Fitting a helical minibinder to the strands of a bacterial immunity protein

A surface built from strands poses a chemical problem: its hydrophobic patches lie among polar and charged groups, so a binder must cover the former while finding partners for the latter. Our target is immunity protein 10 of a polymorphic toxin system from Undibacterium, possibly one domain of it, and the binder has 67 residues. Every structure here, and every rise, fall or lack of change in binding, comes from computation rather than measurement.

Target sequence: MIIQFSASEAAMDTEYETVTTGVTNGEEYLLFQRHEIHGDEDDTGVYIEYQDQCQAGENIVASVSLSRNLLTVILAAPLYQRKEISSFEICLNISDAQFTALRQGLEFTFWDRMDQLLIVE

Starting binder: METKFEKFLKTEAQYNYLLFKLYKEGVSEEEIEKLKELFSKSDKEVFFKYFRTKEGREFILKLVRNN

Predicted structure:
Amino acid sequence: MIIQFSASEAAMDTEYETVTTGVTNGEEYLLFQRHEIHGDEDDTGVYIEYQDQCQAGENIVASVSLSRNLLTVILAAPLYQRKEISSFEICLNISDAQFTALRQGLEFTFWDRMDQLLIVE
Amino acid sequence: METKFEKFLKTEAQYNYLLFKLYKEGVSEEEIEKLKELFSKSDKEVFFKYFRTKEGREFILKLVRNN
């Protein structure tokens, strides 16, 4: 199953030694988290979450493609309790500043596996 | 000024990550509901500061299980 929605906001936050990056339309959201300190024992990889902790996983992303108006995420393994979801296709209706934050957050999140992140200029 | 979503990333998103880790570690749905209740009564910044480490998560879990 492909989850599709149109996002009106994107953001990146750095609190509690965690970089959290996400998109939302006010009802739905998709976010990623990565431990801020590279190689630390609490750095367990790339976390992805759709809506809540039951639709989440660590190190289950096969690829992310980001263009100015589209975010596509393909999963290599299922979300913890939602095995039918295989990908996300999210239209981006966001400001330039929000897009920059989204891009920077994703680049940080995938720092050790950049072959999974495609930025489409 | 922070948007509603930016505040969400600082609080609810961190809380959901904690629940995910605890759920994978065998925390029951009943204990998760108790943790949600504990979170609602706690200083959020102090609570999140402790749960980011394995030691902190073990501490939080002991609070849920001893109650």
């Amino acid at each position: 199953m492909i989850i599709q929605f149109s996002a009106s906001e994107a953001a990146m936050d750095t609190e509690y030694e965690t970089v959290t990056t996400g998109v939302t339309n006010g009802e739905e959201y998709l976010l990623f988290q990565r431990h801020e300190i590279h190689g630390d024992e609490d750095d367990t990889g790339v976390y992805i979450e759709y809506q809540d902790q039951c639709q989440a996983g660590e190190n289950i992303v096969a690829s992310v493609s980001l263009s100015r108006n589209l975010l596509t995420v393909i999963l290599a393994a299922p979300l913890y309790q939602r095995k039918e979801i295989s990908s996300f296709e999210i239209c981006l209706n966001i400001s330039d500043a929000q897009f920059t934050a989204l891009r920077q957050g994703l680049e940080f999140t995938f720092w050790d596996r950049m072959d999974q992140l495609l930025i489409v200029e | 000024m922070e948007t509603k979503f930016e505040k969400f990333l600082k609080t609810e998103a961190q809380y959901n990550y904690l629940l995910f880790k605890l759920y994978k570690e065998g925390v029951s749905e009943e204990e998760i509901e108790k943790l949600k209740e504990l979170f609602s009564k706690s200083d959020k910044e102090v609570f999140f500061k402790y749960f980011r480490t394995k030691e902190g998560r073990e501490f939080i879990l002991k609070l849920v299980r001893n109650n």

The starting binder meets the target mainly through its first helix. Each mutant is made from the current lead, initially this design, and compared with it. Mutations always refer to the binder.

The first mutant, E45D, leaves computed binding about level. Binder E45, in the third helix, only grazes target Y16, whereas the shorter aspartate hydrogen bonds to it. The new bond brings no evident benefit, and the starting design remains the lead.

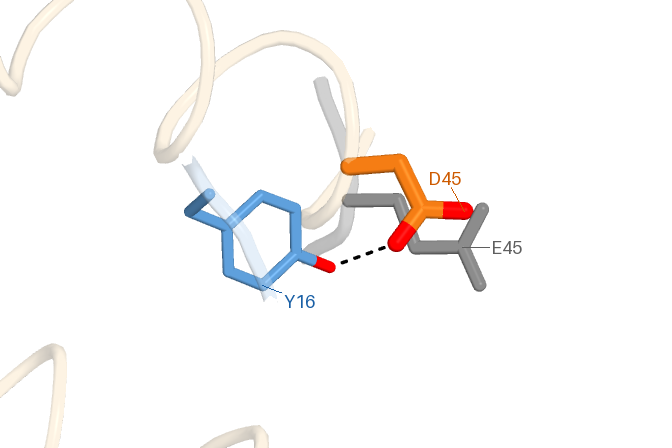
E45D is shown beside target Y16, with the old side chain gray, the new one orange and target residues blue, as in the other close-ups. Throughout, dashed lines are the polar contacts of just the one model drawn; a bond that most other predictions lack is treated as absent in the text.

F5Q gives a large predicted loss. Binder F5, early in the first helix, lies across target E9, A11, G22, V23, T24 and Y29. With glutamine, the binder cannot be placed reliably. Small residues such as alanine and glycine leave room for a flat ring, and a polar amide is probably a poor cover for that patch.

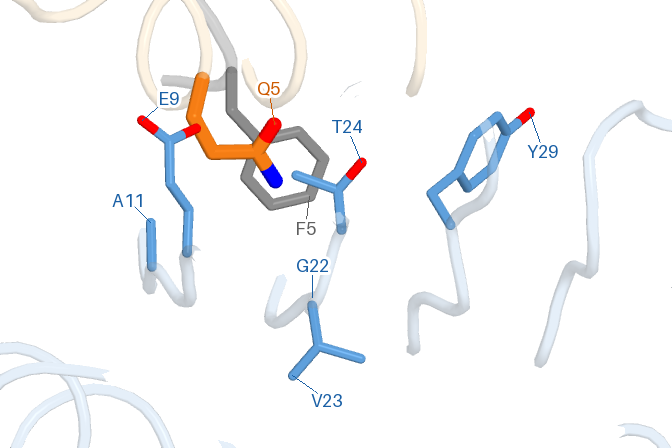
F5Q is shown with target E9, A11, G22, V23, T24 and Y29.

With K21Y, the score is essentially unchanged. Binder K21 forms a salt bridge with target E58, while the tyrosine finds no lasting partner. Binder Y17 gains a hydrogen bond to target T44, so the bridge is either dispensable or compensated. The lead keeps its lysine.

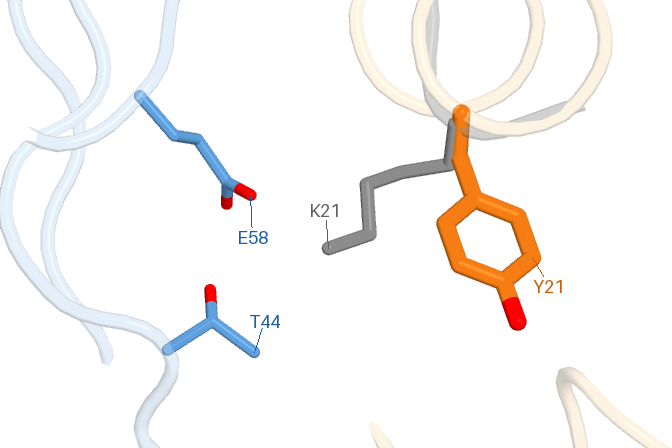
K21Y is shown with target T44 and E58.

L19M+E45S is predicted to be neutral. Methionine rests against target Q53 just as leucine does, and serine lies against target Y16, which the glutamate only brushes. These modest differences seem to matter little, and neither mutation is kept.

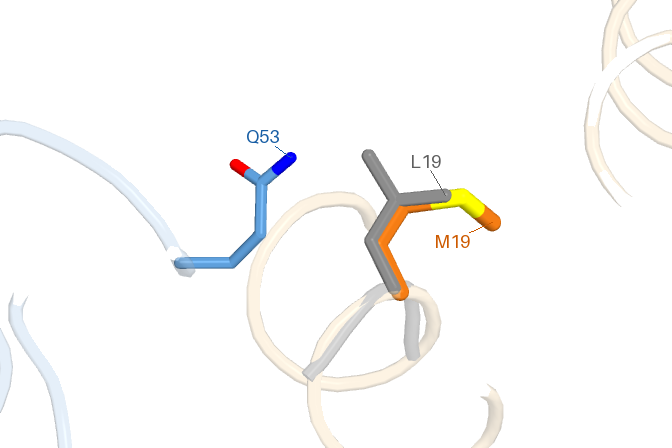
L19M is shown next to target Q53.

Computed binding goes down with F20I+R52S. Binder F20, late in the first helix, covers target Y47, A56, G57 and E58, but isoleucine reaches only Y47. In a binder loop, serine settles against target Y16, replacing an arginine with only marginal contacts. Hydrogen bonds from binder N16 to target E49 and from binder Y17 to target E58 also disappear. Lost ring coverage is a plausible cause, although the two mutations are not separated.

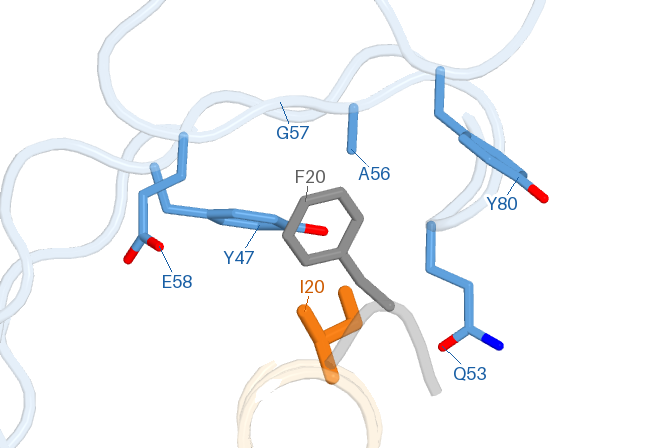
F20I is shown with target Y47, Q53, A56, G57, E58 and Y80.

A13N is inferior by the score. Binder A13, midway along the first helix, makes a backbone hydrogen bond with target Q33. Asparagine also bonds to Q33 and adds contact with target L31, so the contacts alone do not explain the loss. Perhaps a larger polar group is costly to bury here.

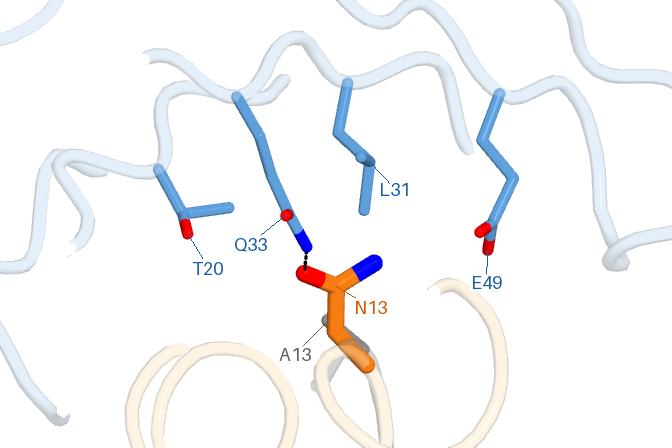
A13N is shown with target T20, L31, Q33 and E49.

L9M makes no appreciable difference to predicted binding. Binder L9, in the first helix, sits against target A11, D13 and T20. Methionine keeps these neighbors and also reaches target M12 and T21. Either flexible or branched hydrophobic bulk appears acceptable, and leucine stays.

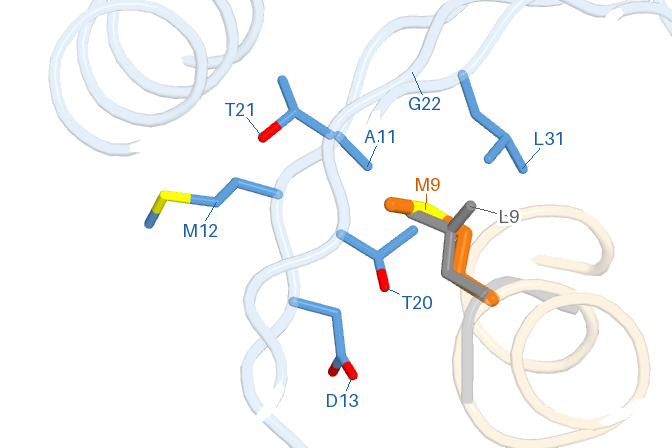
L9M is shown with target A11, M12, D13, T20, T21, G22 and L31.

L9R is predicted to destabilize the complex severely. The leucine's fit against target A11, D13 and T20 gives way to a model with no dependable binding position. Since methionine is tolerated, arginine's charged, bulky tip is a likelier problem than chain flexibility.

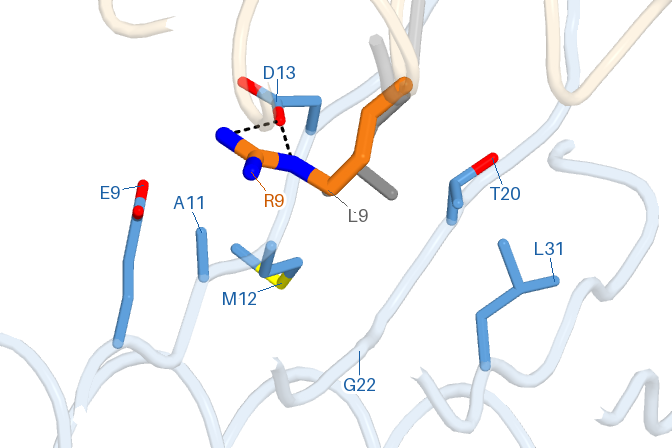
L9R is shown with target E9, A11, M12, D13, T20, G22 and L31.

F20Y+Y23R scores on a par with the lead. Tyrosine at binder position 20 keeps the phenylalanine's contacts and adds a hydrogen bond to the backbone of target E58. Binder Y23 leans on target Y80 and bonds to target Q81, but arginine only skims target Q53 and C54. A gain and a loss may cancel, or both may be minor. The pair is not retained.

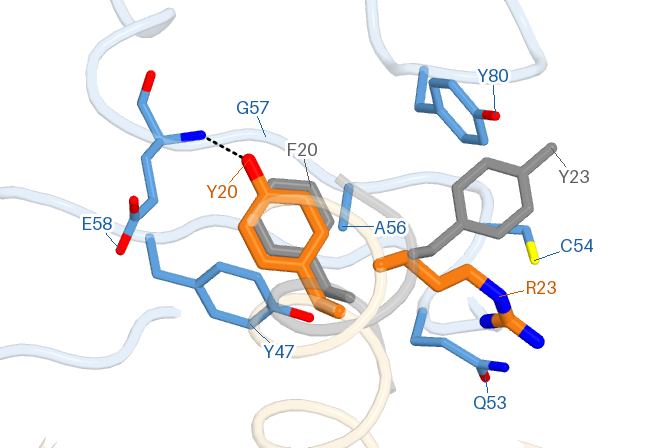
F20Y+Y23R is shown with target Y47, Q53, C54, A56, G57, E58 and Y80.

For F48L, computed binding holds steady. Both side chains, projecting from the binder's third helix, lie against target Y16, and binder K21 picks up a hydrogen bond to target T44. The contact at position 48 apparently does not require a ring. The lead is unchanged.

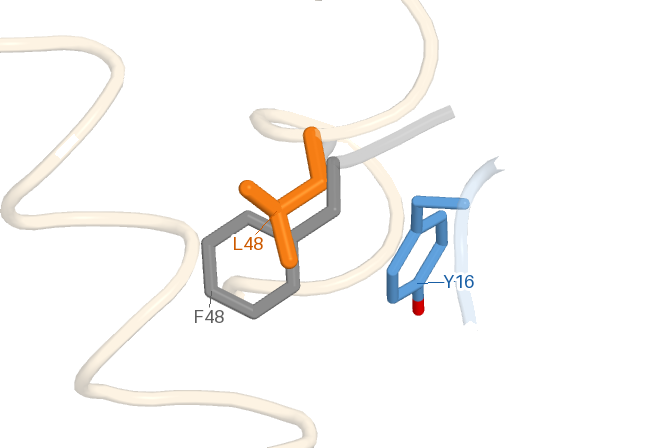
F48L is shown beside target Y16.

F51R brings a predicted gain. The phenylalanine, in a binder loop, has no consistent contact with the target. Arginine hydrogen bonds to the backbone of target Y16 and to target T18. Binder E45 also gains a bond to target Y16, while binder Q14 loses contact with it. A long hydrogen bond donor seems to reach polar groups that the ring cannot use. This mutant becomes the current lead.

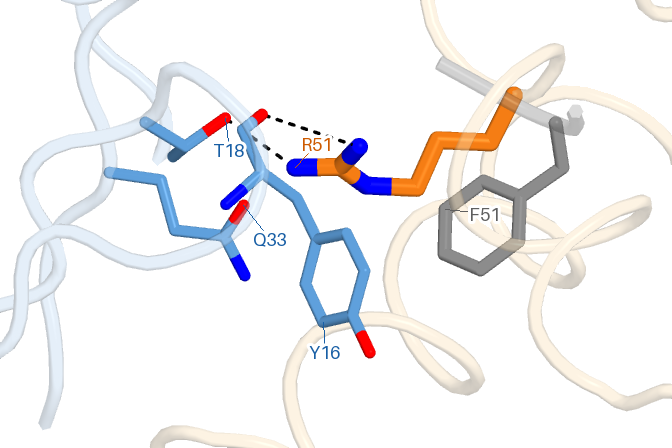
F51R is shown with target Y16, T18 and Q33.

Y23D+T53Y is far inferior by the score. In the lead, binder Y23 touches target Q53 and Y80, and binder T53, in a loop, touches target D42. Neither replacement holds a contact. The binder shifts, losing the hydrogen bonds of its A13, Q14 and N16 to target Q33, T20 and E49, respectively. Aspartate may be unwelcome on this acidic target, or tyrosine too large for the loop position, but the pair cannot tell us which.

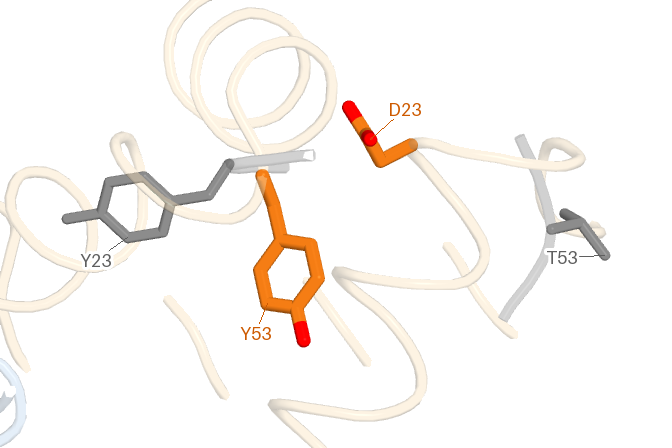
Y23D+T53Y is shown with the old binder overlaid on the new pose, and no target residue is near enough to be drawn.

R51K has a neutral predicted effect. Lysine reproduces both of arginine's hydrogen bonds, to the backbone of target Y16 and to target T18. This suggests that a long, positively charged donor is what suits the position, whichever residue supplies it. The current lead keeps R51.

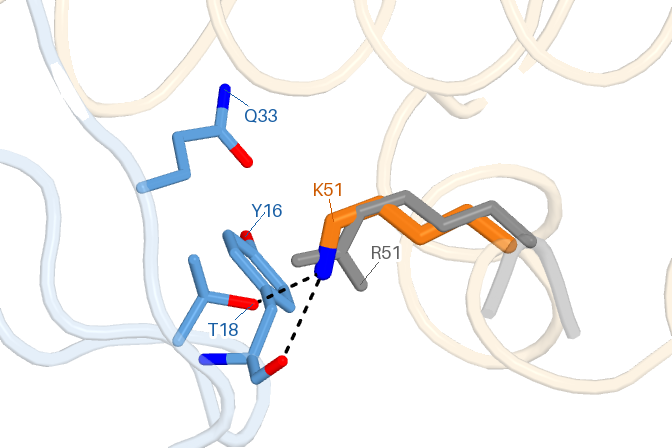
R51K is shown with target Y16, T18 and Q33.

F8L+F20Y is predicted to stabilize the complex. Leucine at binder position 8 preserves the phenylalanine's contact with target Y29. Tyrosine at position 20 still covers target Y47, A56, G57 and Y80, and it hydrogen bonds to the backbone of target E58. Binder L9 also gains contact with target M12 and D13. The added bond is an appealing explanation, but F20Y was neutral alongside Y23R and neither mutation is tested alone. Both join R51 in the current lead.

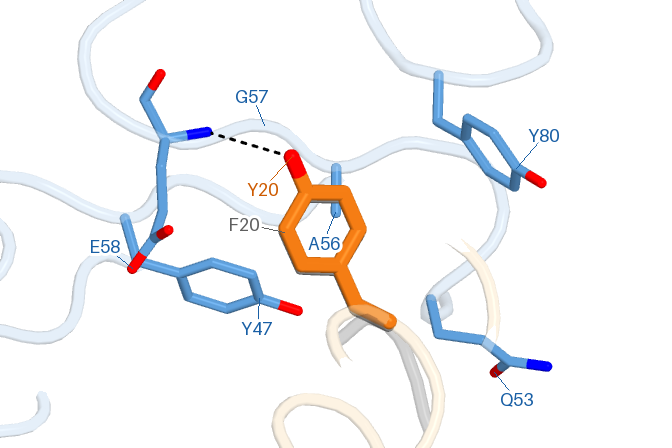
F20Y is shown with target Y47, Q53, A56, G57, E58 and Y80.

Computed binding falls steeply with Y20K. The tyrosine's broad contact and its bond to the target backbone vanish, and lysine makes only glancing contact with target H35, D42, T44 and E58. The binder moves, and its A13 and Q14 lose their hydrogen bonds. Even with acidic groups nearby, a positive charge appears to be no substitute for the ring.

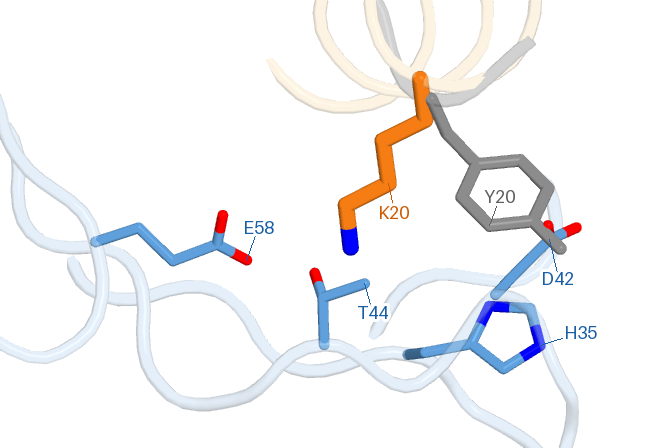
Y20K is shown with target H35, D42, T44 and E58, with the old binder overlaid on the new pose.

L9R, now made in the current lead, gives a predicted loss. Leucine here touches target A11, M12, D13, T20 and L31. Arginine keeps only A11 and D13, forming a salt bridge with the latter, and binder T3 loses its hold on target E9. The penalty is milder than before, but the bridge seemingly cannot repay the lost hydrophobic contact.

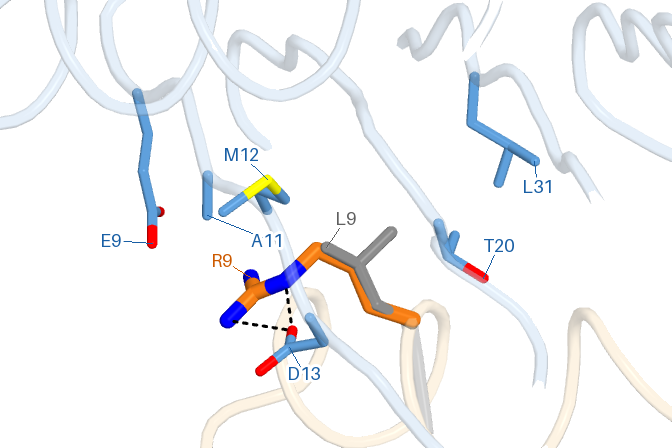
L9R is shown with target E9, A11, M12, D13, T20 and L31.

Y17E+V64L is predicted to weaken the complex greatly. Binder Y17, in the first helix, lies against target Q33 and Y47 and hydrogen bonds to target E58. Binder V64, in the fourth helix, has no regular target contact. The mutant yields no trustworthy placement, so its contacts cannot be read. Suspicion falls on Y17E, although V64L could affect the binder's own fold.

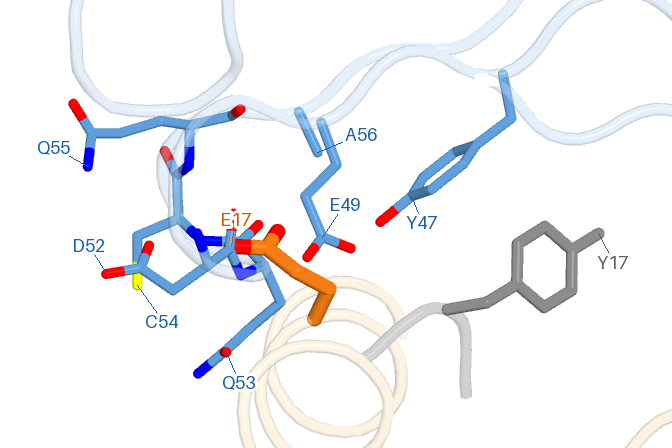
Y17E is shown with target Y47, E49, D52, Q53, C54, Q55 and A56, with the mutant overlaid on the earlier design's pose.

A large predicted loss follows from Y17E+S40K. Glutamate keeps none of the tyrosine's contacts, while lysine, in the binder's second helix, reaches target C54 where serine has no lasting partner. Binder N16 also loses its bond to target Y29. Y17E is never isolated, but its presence in two heavy losses suggests that trading this ring for an acid near target E58 is costly.

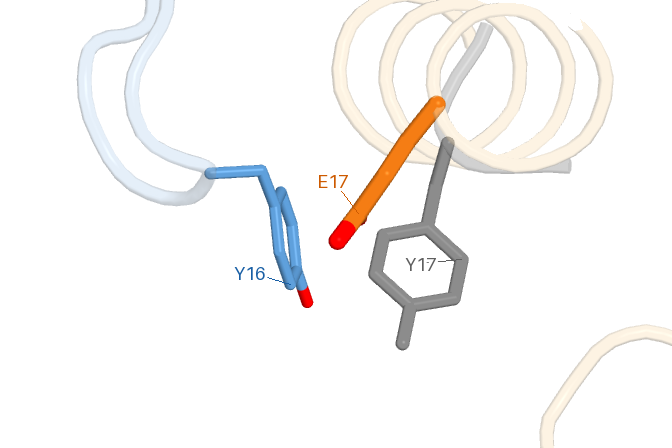
Y17E is shown with target Y16, with the old binder overlaid on the new pose.

With F5I+Q14F, computed binding goes down sharply. Isoleucine keeps most of binder F5's neighbors and makes a backbone hydrogen bond with target E9, but it misses target Y29. Phenylalanine at position 14 touches target Y16 and gives up glutamine's hydrogen bond to target T20. Binder T3 also lets go of target E9. Either mutation could be responsible, and neither is kept.

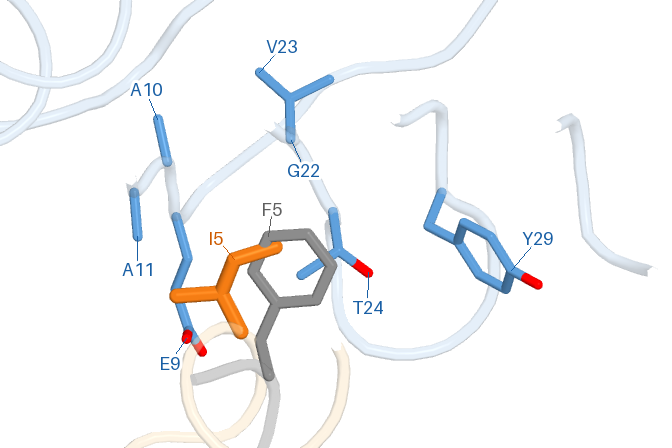
F5I is shown with target E9, A10, A11, G22, V23, T24 and Y29.

The best design overall is therefore F8L+F20Y+F51R. It is far superior to the start by the score, and its interface is modelled with confidence.

Final binder: METKFEKLLKTEAQYNYLLYKLYKEGVSEEEIEKLKELFSKSDKEVFFKYRRTKEGREFILKLVRNN

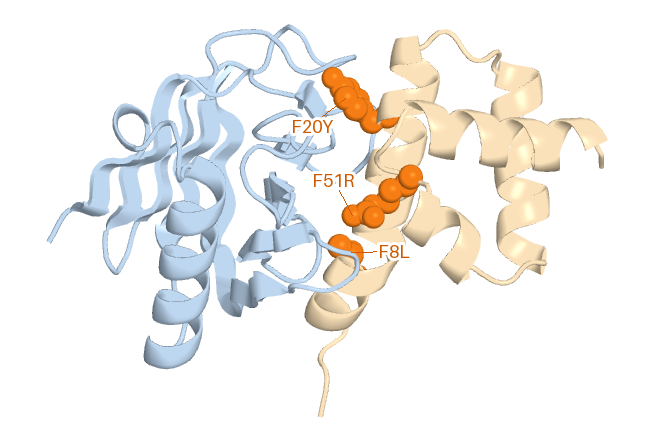
The whole final complex is shown with the target pale blue, the binder pale orange and the side chains that differ from the start as orange spheres.

For this target, the predictions favor a first helix that lays hydrophobic and aromatic side chains along the strands. Binder position 5 suits phenylalanine, over the patch around target G22 and Y29. Position 9 suits leucine or methionine near target A11 and T20, and position 13 does better with alanine than asparagine. Position 20 wants an aromatic ring over target Y47, A56 and G57, with tyrosine able to bond to the backbone of target E58. Binder Y17 also looks worth preserving, on evidence from paired mutations. Outside that helix, arginine or lysine at binder position 51 is favored for hydrogen bonds to target Y16 and T18.

The substitutions tried at binder positions 19, 21, 45 and 48 make little predicted difference. The changes to avoid are those that replace the main hydrophobic contacts with polar or charged groups: glutamine at 5, arginine at 9, lysine at 20 and probably glutamate at 17. Although the target is acidic, the predictions favor added positive charge at a position that had no target contact, and disfavor it where it displaces a well-fitted hydrophobic side chain.